Client: How does an antibody grip a surface where oily side chains sit among charges of both signs? My target is a bacterial DUF2203 domain-containing protein.

Target sequence: MLFEKYFTPAEAVKTLLLVKQIVRDILNSASELRLLKIGEQKDILDNPVIADHLQKINDYVEEIKELGCFYKDWNFEIGLVDFPSIINEEEVMLCWKSDETEIKYYHYYKDGFAGRKPIPEKYFVEEIVA

Starting antibody Fv: VH: QVQLQQPGTDLVKPGASVKLSCKASGYTFKLFAMHWVKQRPGQGLEWIGNINPYDGDTNQNEKFKNKATLTVDKSSSTAYMHLSSLTSEDSAVYYCAIINIIVDYWGQGTTLTVSS VL: DIVMTQSQKFMSTSVGDRVSVTCKASQNIKNKLAWYQQKPGQSPKALIYSASNRYSGVPDRFTGSGSGTDFTLTISDVQSEDLTEYFCEQSYDTSLTFGGGTKLEIK

Modelled complex:
């Protein structure tokens, strides 16, 4: 087991509600950095507004990690989050991209985003005992 | 000021290994992935891979998975690329770069010569 | 593996002309395409991100267009310093790939 927490697809769907908000906050801070044209700045760490946004992104990525998830979009454009999981007795990552309304895909760790496959519907069903 | 400092040259013998360095300054090192790019003389750009200093996660071109190993030292804000089993095909300029839609910063490149 | 193809290795042009460099992706990459300029002996410099957006400090004569699989870098009013090499690059996948490059030469 490579990770401390593993999600069922049902658990990931529940956690996604918070993850969506955090990713929105990450992308908003990245957008502010683009508007500030930090590529033209010589001493970006001395600019308190830029430093604030960089700190916010750091804190938000840490929040994702504290939920047991991993932020994977280091281009800061679309937002991509992996949830460690087990599908068909194999370790995989449930994969969500911020323009997707829900979690529908997984990939093997080595295959990355490009290797995404649909999650079989049966894995979304939780056992209910009345 | 953002800087990616690379040594200018390195000369090594075939069969040896080398560890190329890229020292970053002037930004928050752990928030931006460091990319490595190879360019042989007179040839185009070839992406080797990247490493995210935040968690050490890497993505690599399959061509280089048995050739290059990417690491970072967060305490010194330095990225490293270890190249093994060197041959003349490894003679090239190697760049480190920060590439994303926010910024684009490149090191000056290290010219590696593998020669008997 | 996303292959980026720049079909013309060399293109001839003159100062003051308008020239277009093309790039094709082996699959739909939406707008996740960047253009780079590289002068001899120098590091690459990004010109365009997300297919059509100029990086800060890039002259207005550089224009990026296209989406999906077909992309174009257009240089209007070519200057002598523009007679160098241009690469496209995709960031749609976590593994990045560059095109083979197009060298602009004096006619």
């Amino acid at each position: 087991m490579l990770f401390e927490k593993y999600f069922t697809p049902a658990e990931a769907v529940k956690t996604l509600l918070l993850v969506k908000q955090i990713v929105r906050d990450i992308l908003n801070s990245a957008s502010e950095l683009r508007l500030l044209k930090i590529g033209e700045q010589k001493d970006i760490l001395d600019n308190p507004v830029i430093a604030d946004h960089l700190q916010k992104i750091n804190d938000y990525v840490e929040e994702i990690k504290e939920l047991g998830c991993f932020y994977k979009d280091w281009n800061f454009e679309i937002g991509l989050v992996d949830f460690p999981s087990i599908i068909n007795e194999e370790e995989v990552m449930l994969c969500w991209k911020s323009d997707e309304t829900e979690i529908k895909y997984y990939h093997y760790y080595k295959d990355g985003f490009a290797g995404r496959k649909p999650i079989p519907e049966k894995y979304f069903v939780e056992e209910i005992v009345a | 000021q953002v800087q990616l400092q690379q040594p200018g040259t390195d000369l090594v013998k075939p069969g040896a290994s080398v560890k190329l360095s890229c020292k970053a300054s002037g930004y928050t090192f752990k928030l931006f992935a460091m990319h490595w790019v190879k360019q042989r003389p007179g040839q185009g750009l070839e992406w080797i891979g990247n490493i995210n200093p935040y968690d050490g996660d890497t993505n690599q071109n399959e061509k280089f998975k048995n050739k290059a190993t990417l690491t970072v030292d967060k305490s010194s804000s330095t990225a490293y690329m270890h190249l093994s089993s060197l041959t003349s095909e490894d003679s090239a300029v190697y760049y480190c770069a920060i590439i994303n839609i926010i910024v684009d910063y490149w090191g000056q490149g290290t010219t590696l010569t593998v020669s008997s | 593996d996303i292959v980026m193809t720049q079909s013309q290795k060399f293109m001839s042009t003159s100062v003051g002309d308008r020239v277009s460099v093309t790039c094709k992706a082996s699959q739909n990459i939406k707008n996740k395409l960047a253009w780079y300029q590289q002068k001899p002996g120098q590091s690459p410099k990004a010109l365009i991100y997300s297919a059509s957006n100029r990086y800060s400090g890039v002259p207005d004569r550089f224009t990026g267009s296209g989406s999906g699989t077909d992309f174009t870098l257009t240089i209007s009013d070519v200057q002598s310093e523009d007679l160098t090499e241009y690469f496209c690059e995709q960031s749609y996948d976590t593994s990045l790939t560059f095109g083979g490059g197009t060298k602009l030469e004096i006619k």

Consultant: It has to cover the hydrophobic groups without stranding a charge. The structures and outcomes here are computed, so experiments might tell a different story. Numbering is sequential along each chain, and residues without a chain label are the target's.

Client: What does heavy-chain p.Asn100Thr/light-chain p.Ser50Asn do?

Consultant: It is predicted to weaken binding. Heavy-chain position 100 in CDR-H3 still rests against Asn75, and light-chain position 50 in CDR-L2 still hydrogen-bonds to Glu77, so the contacts leave the decline unexplained.

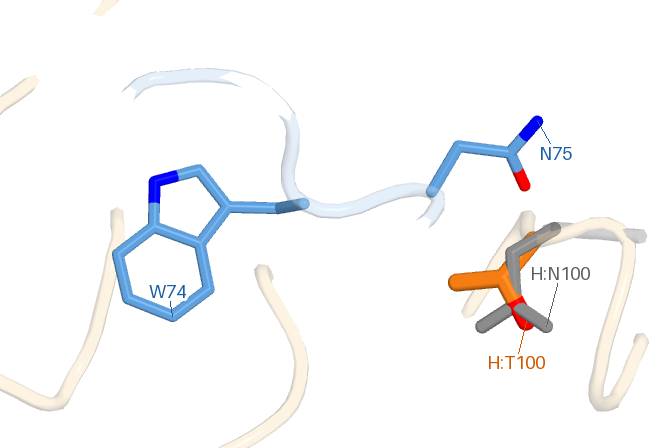
Heavy-chain p.Asn100Thr near Trp74 and Asn75, with the old side chain gray, the new one orange and target residues blue. Dashes in these pictures mark polar contacts in a single prediction; the text counts only contacts that most of the models share.

Client: And heavy-chain p.Gly26Val/p.Val103Asp with light-chain p.Ser50Phe?

Consultant: The calculation disfavors it. Heavy-chain Asp103 gives up valine's contact with Ile38, a hydrophobic partner ill suited to a carboxylate. Light-chain Phe50 lies against Glu77 but cannot hydrogen-bond to it, and heavy-chain Val26 finds no lasting partner.

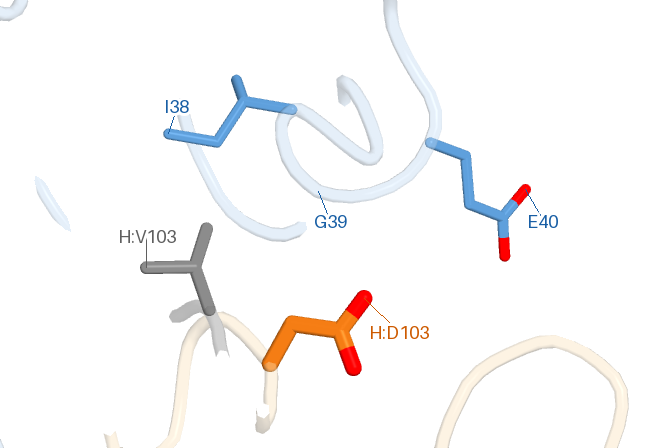
Heavy-chain p.Val103Asp beside Ile38, Gly39 and Glu40.

Client: How about heavy-chain p.Lys30Met/p.Tyr54Asp/p.Ile102Ala?

Consultant: This variant is inferior by the score. Heavy-chain Ile102 nestles among Ala30, Leu33, Arg34, Ile38 and Phe76, while alanine reaches only Arg34, probably leaving a hydrophobic hollow underfilled. Heavy-chain Met30 loses the hydrogen bond to Asn58. In CDR-H2, heavy-chain Asp54 trades contacts with Val61, Glu62 and Trp74 for a salt bridge to Lys65.

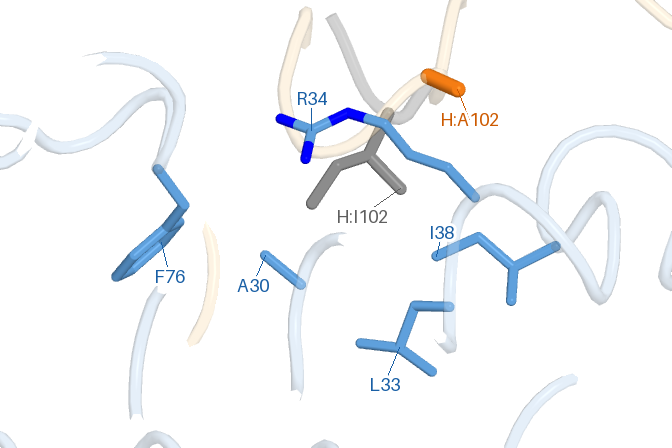
Heavy-chain p.Ile102Ala among Ala30, Leu33, Arg34, Ile38 and Phe76.

Client: Take heavy-chain p.Gly26Ile with light-chain p.Ser56Lys/p.Asp93Met.

Consultant: They are predicted to diminish binding. Light-chain Lys56 gains a salt bridge to Glu40 and light-chain Met93 adds contact with Phe113, but heavy-chain Gln1 and Lys30 lose their hydrogen bonds to Lys42 and Asn58. An exposed salt bridge may be too little compensation.

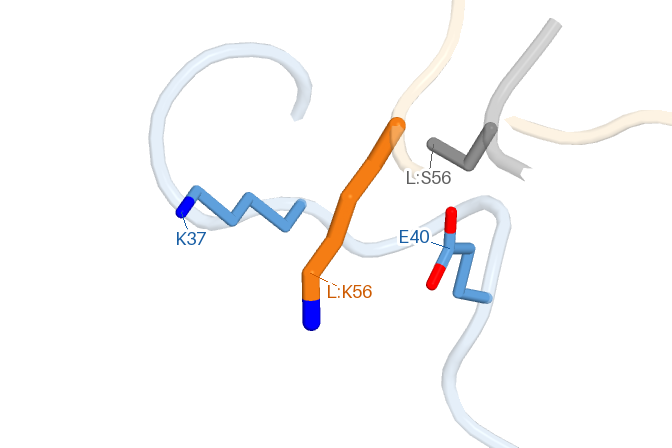
Light-chain p.Ser56Lys with Lys37 and Glu40.

Client: What about heavy-chain p.Gly26Met/p.Asp57Tyr?

Consultant: Predicted binding weakens. Heavy-chain Tyr57 leans on Lys72 and Tyr109, where aspartate makes a salt bridge and a hydrogen bond. Also, all three variants replacing heavy-chain Gly26 lose the bond to Asn58, hinting that bulk there disturbs CDR-H1, though that position never changes alone.

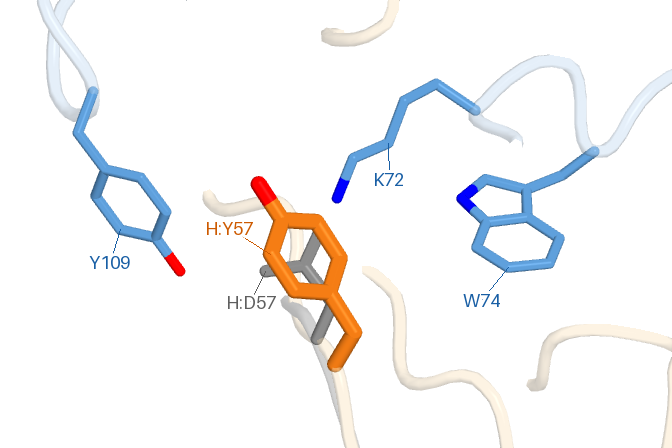
Heavy-chain p.Asp57Tyr near Lys72, Trp74 and Tyr109.

Client: What happens with heavy-chain p.Leu31Tyr/p.Phe32Tyr/p.Asn52Asp?

Consultant: It is strongly disfavored by the calculation, which finds no reliable placement for the antibody. The original side chains meet Leu54, Asn58, Phe76 and Trp74. Two hydroxyls and a charge may suit that largely hydrophobic surface poorly.

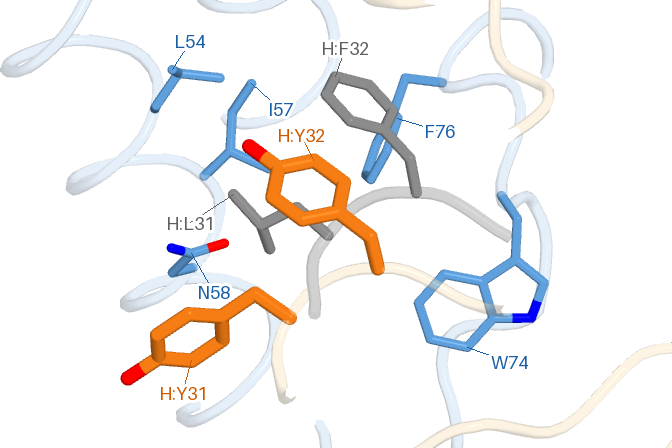
Heavy-chain p.Leu31Tyr/p.Phe32Tyr with Leu54, Ile57, Asn58, Trp74 and Phe76.

Client: And heavy-chain p.Asn100Lys with light-chain p.Tyr92Glu/p.Asp93Ala?

Consultant: That is far inferior by the score, and its binding geometry is too uncertain to read. Beforehand, heavy-chain Asn100 sits against Asn75, while the two CDR-L3 residues lie near Phe113 and Ala114. Perhaps a long, charged lysine fits badly, but all three mutations alter charge.

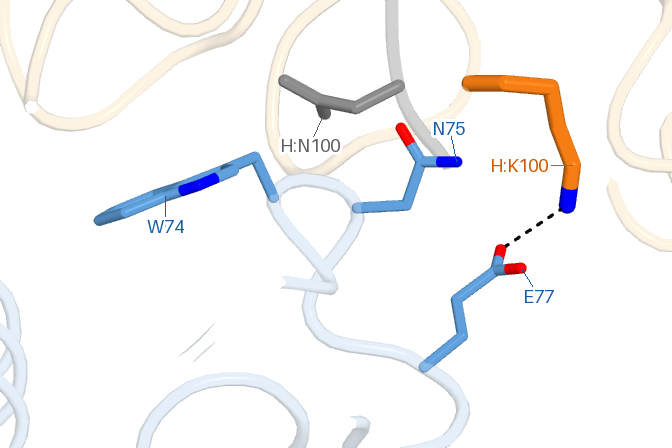
Heavy-chain p.Asn100Lys near Trp74, Asn75 and Glu77.

Client: How does heavy-chain p.Ile101Thr/p.Asp104Asn with light-chain p.Ser56Gly fare?

Consultant: It is predicted to boost binding and replaces the starting antibody as the working design. Heavy-chain Thr101 loses isoleucine's contacts with Asn75 but hydrogen-bonds to Arg34, so a hydroxyl plausibly suits this polar spot. Heavy-chain position 104 has no stable contact either way. Light-chain Gly56 only grazes Glu40, while the backbone of nearby light-chain Arg54 now bonds to Lys37. The credit cannot be divided among the mutations.

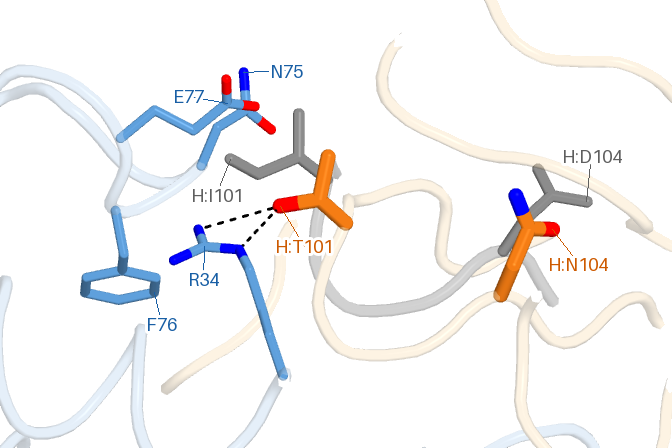
Heavy-chain p.Ile101Thr/p.Asp104Asn with Arg34, Asn75, Phe76 and Glu77.

Client: From there, what of heavy-chain p.Thr101Ser with light-chain p.Tyr49Lys/p.Arg54Ile?

Consultant: Predicted binding is essentially unchanged, so the working design stays. Heavy-chain Ser101 keeps the bond to Arg34 and adds bonds to Asn75. Light-chain Lys49, in the framework, hardly reaches the target. Light-chain position 54 loses its bond to Lys37, but light-chain Gly56 forms one, perhaps evening things out.

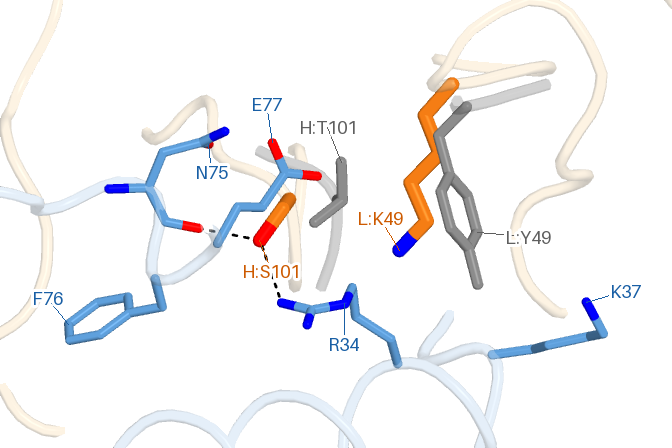
Heavy-chain p.Thr101Ser and light-chain p.Tyr49Lys with Arg34, Lys37, Asn75, Phe76 and Glu77.

Client: And heavy-chain p.Thr101Asp/p.Val103Leu?

Consultant: The calculation favors this pair, and both carry forward. Heavy-chain Leu103 reaches Ile44 as well as Ile38, and heavy-chain Asn100 gains a hydrogen bond to the Trp74 backbone. Heavy-chain Asp101 loses the Arg34 bond and sits near the like-charged Glu77, so leucine's longer hydrophobic reach seems the likelier benefit.

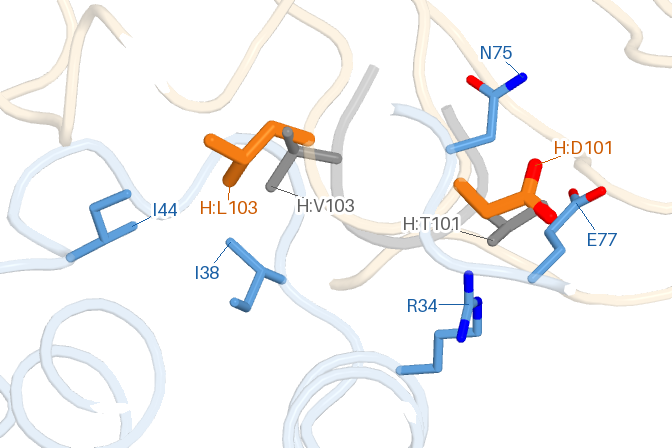
Heavy-chain p.Thr101Asp/p.Val103Leu with Arg34, Ile38, Ile44, Asn75 and Glu77.

Client: What about heavy-chain p.Asn52Gln/p.Asp101Thr with light-chain p.Tyr55Phe?

Consultant: This variant is superior by the score and becomes the working design. Heavy-chain Thr101 restores the Arg34 bond and removes the like-charge pairing, a plausible source of the gain. Heavy-chain Gln52 lies against Trp74 as asparagine does. Light-chain Phe55 gives up contact with Gly39, while light-chain Tyr49 gains a hydrogen bond to Lys37.

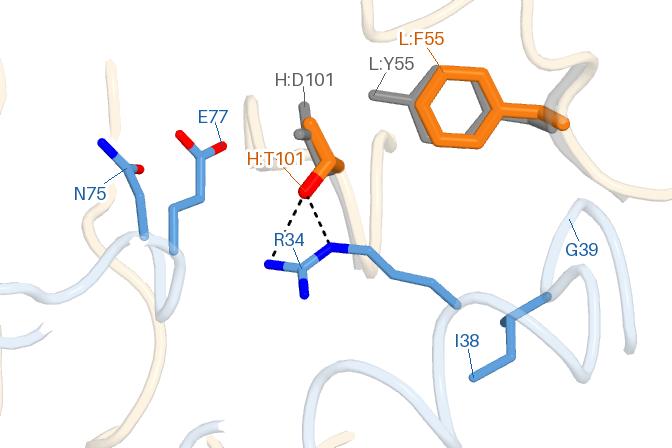
Heavy-chain p.Asp101Thr and light-chain p.Tyr55Phe with Arg34, Ile38, Gly39, Asn75 and Glu77.

Client: How do heavy-chain p.Leu103Phe and light-chain p.Tyr49Phe compare?

Consultant: They are about level by the score and are not kept. Heavy-chain Phe103 spans Ile38 and Ile44, where leucine now contacts only Ile38, so there seems to be room for a ring. Light-chain Phe49 rests on Arg34 and Lys37 but lacks the hydroxyl that bonds to Lys37; light-chain Asn53 supplies a bond instead.

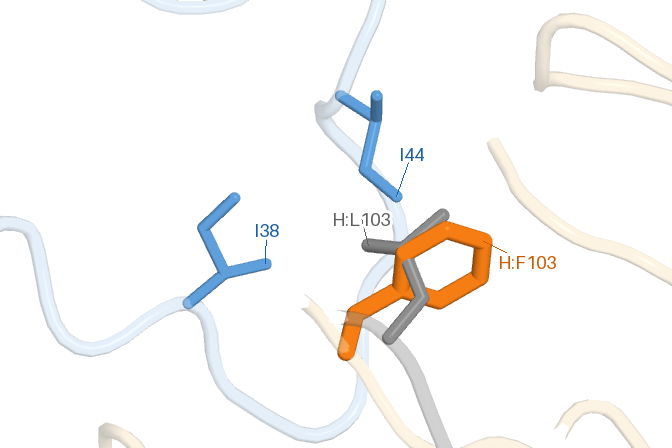
Heavy-chain p.Leu103Phe against Ile38 and Ile44.

Client: And heavy-chain p.Leu31Ile/p.Asn100Leu/p.Ile102Glu?

Consultant: It is predicted to diminish binding sharply. Heavy-chain Glu102 forms a salt bridge with Arg34 but abandons Ala30, Leu33 and Phe76, probably a poor exchange. Heavy-chain Leu100 loses the bond to the Trp74 backbone, heavy-chain Ile31 loses Ile57 and Phe76, and heavy-chain Thr101 switches from Arg34 to Glu77.

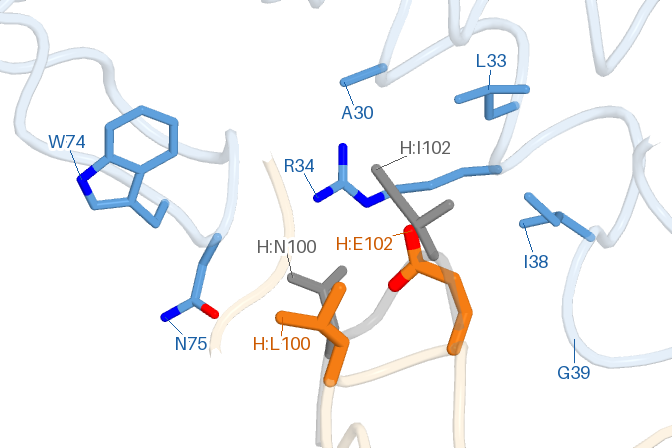
Heavy-chain p.Ile102Glu/p.Asn100Leu with Ala30, Leu33, Arg34, Ile38, Gly39, Trp74 and Asn75.

Client: What does heavy-chain p.Leu31Tyr/p.Tyr54Asp/p.Thr101Ile give?

Consultant: Predicted binding weakens greatly, and the antibody shifts on the target. Heavy-chain Tyr31 bonds to Gln55 but leaves Ile57 and Phe76. Heavy-chain Asp54 puts a negative charge near Glu62, where tyrosine makes a hydrogen bond, and heavy-chain Ile101 can only lean on Arg34. Any of these may contribute.

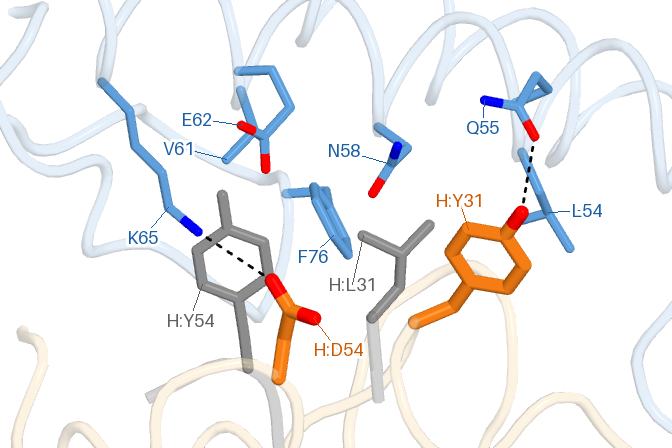
Heavy-chain p.Leu31Tyr/p.Tyr54Asp with Leu54, Gln55, Asn58, Val61, Glu62, Lys65 and Phe76.

Client: And heavy-chain p.Thr28Leu/p.Tyr54Leu with light-chain p.Asn53Ile?

Consultant: The calculation disfavors it. Heavy-chain Leu28 gains contact with the target's Leu54, but heavy-chain Leu54 merely brushes Val61, losing Trp74 and the Glu62 bond. Hydrophobicity alone apparently cannot replace tyrosine's ring and hydroxyl. Light-chain Ile53 remains peripheral, and light-chain Tyr49 loses its bond to Lys37.

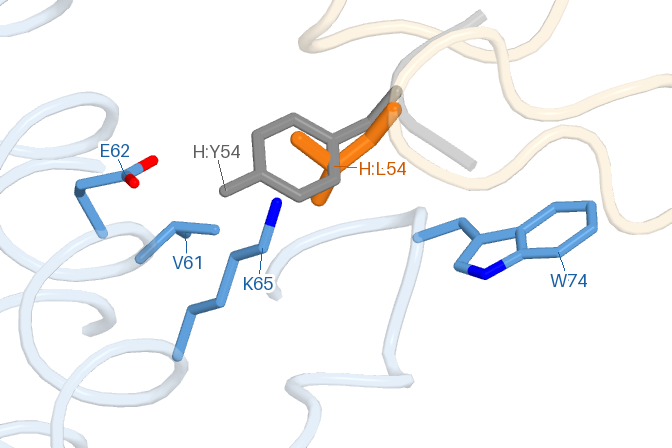
Heavy-chain p.Tyr54Leu near Val61, Glu62, Lys65 and Trp74.

Client: Which design comes out best overall?

Consultant: The working design, with heavy-chain p.Asn52Gln/p.Ile101Thr/p.Val103Leu/p.Asp104Asn and light-chain p.Tyr55Phe/p.Ser56Gly. It is far superior to the start by the score, and its interface is modelled with confidence.

Final sequences: VH: QVQLQQPGTDLVKPGASVKLSCKASGYTFKLFAMHWVKQRPGQGLEWIGNIQPYDGDTNQNEKFKNKATLTVDKSSSTAYMHLSSLTSEDSAVYYCAIINTILNYWGQGTTLTVSS VL: DIVMTQSQKFMSTSVGDRVSVTCKASQNIKNKLAWYQQKPGQSPKALIYSASNRFGGVPDRFTGSGSGTDFTLTISDVQSEDLTEYFCEQSYDTSLTFGGGTKLEIK

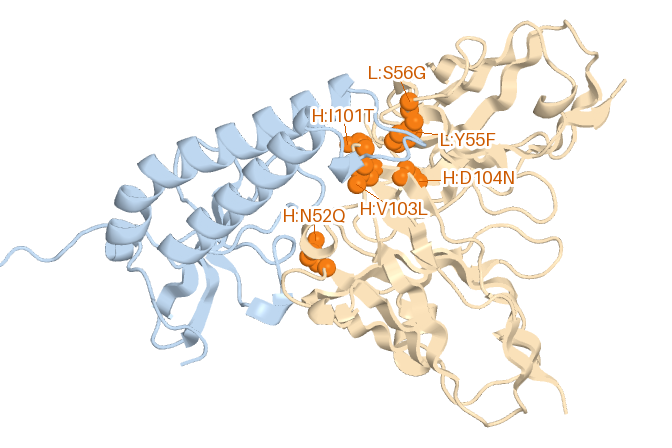
The whole final complex, with the target pale blue, the binder pale orange and side chains that differ from the start as orange spheres.

Client: So what does this target want from a binder?

Consultant: The predictions favor hydrophobic anchors with well-placed polar partners, although grouped mutations make each preference an inference. Heavy-chain Ile102 fills the hollow at Ala30, Leu33 and Phe76, heavy-chain Leu103 or Phe103 covers Ile38, and heavy-chain Leu31 and Phe32 meet Ile57, Phe76 and Leu54. Heavy-chain Tyr54 offers a ring to Val61 and Trp74 and a hydroxyl to Glu62.

Around these, they favor a small hydroxyl side chain at heavy-chain 101 for Arg34, heavy-chain Asn100 for the Trp74 backbone, and heavy-chain Lys30 for Asn58 and Glu62. Heavy-chain Asp55 and Asp57 pair with Lys72, light-chain Lys32 pairs with Glu77, and the CDR-L2 backbone bonds to Lys37.

They argue against shrinking heavy-chain Ile102, putting acids at heavy-chain 54, 102 or 103, placing tyrosine at heavy-chain 31, adding bulk at heavy-chain 26, and giving up hydrophobic contact for a salt bridge.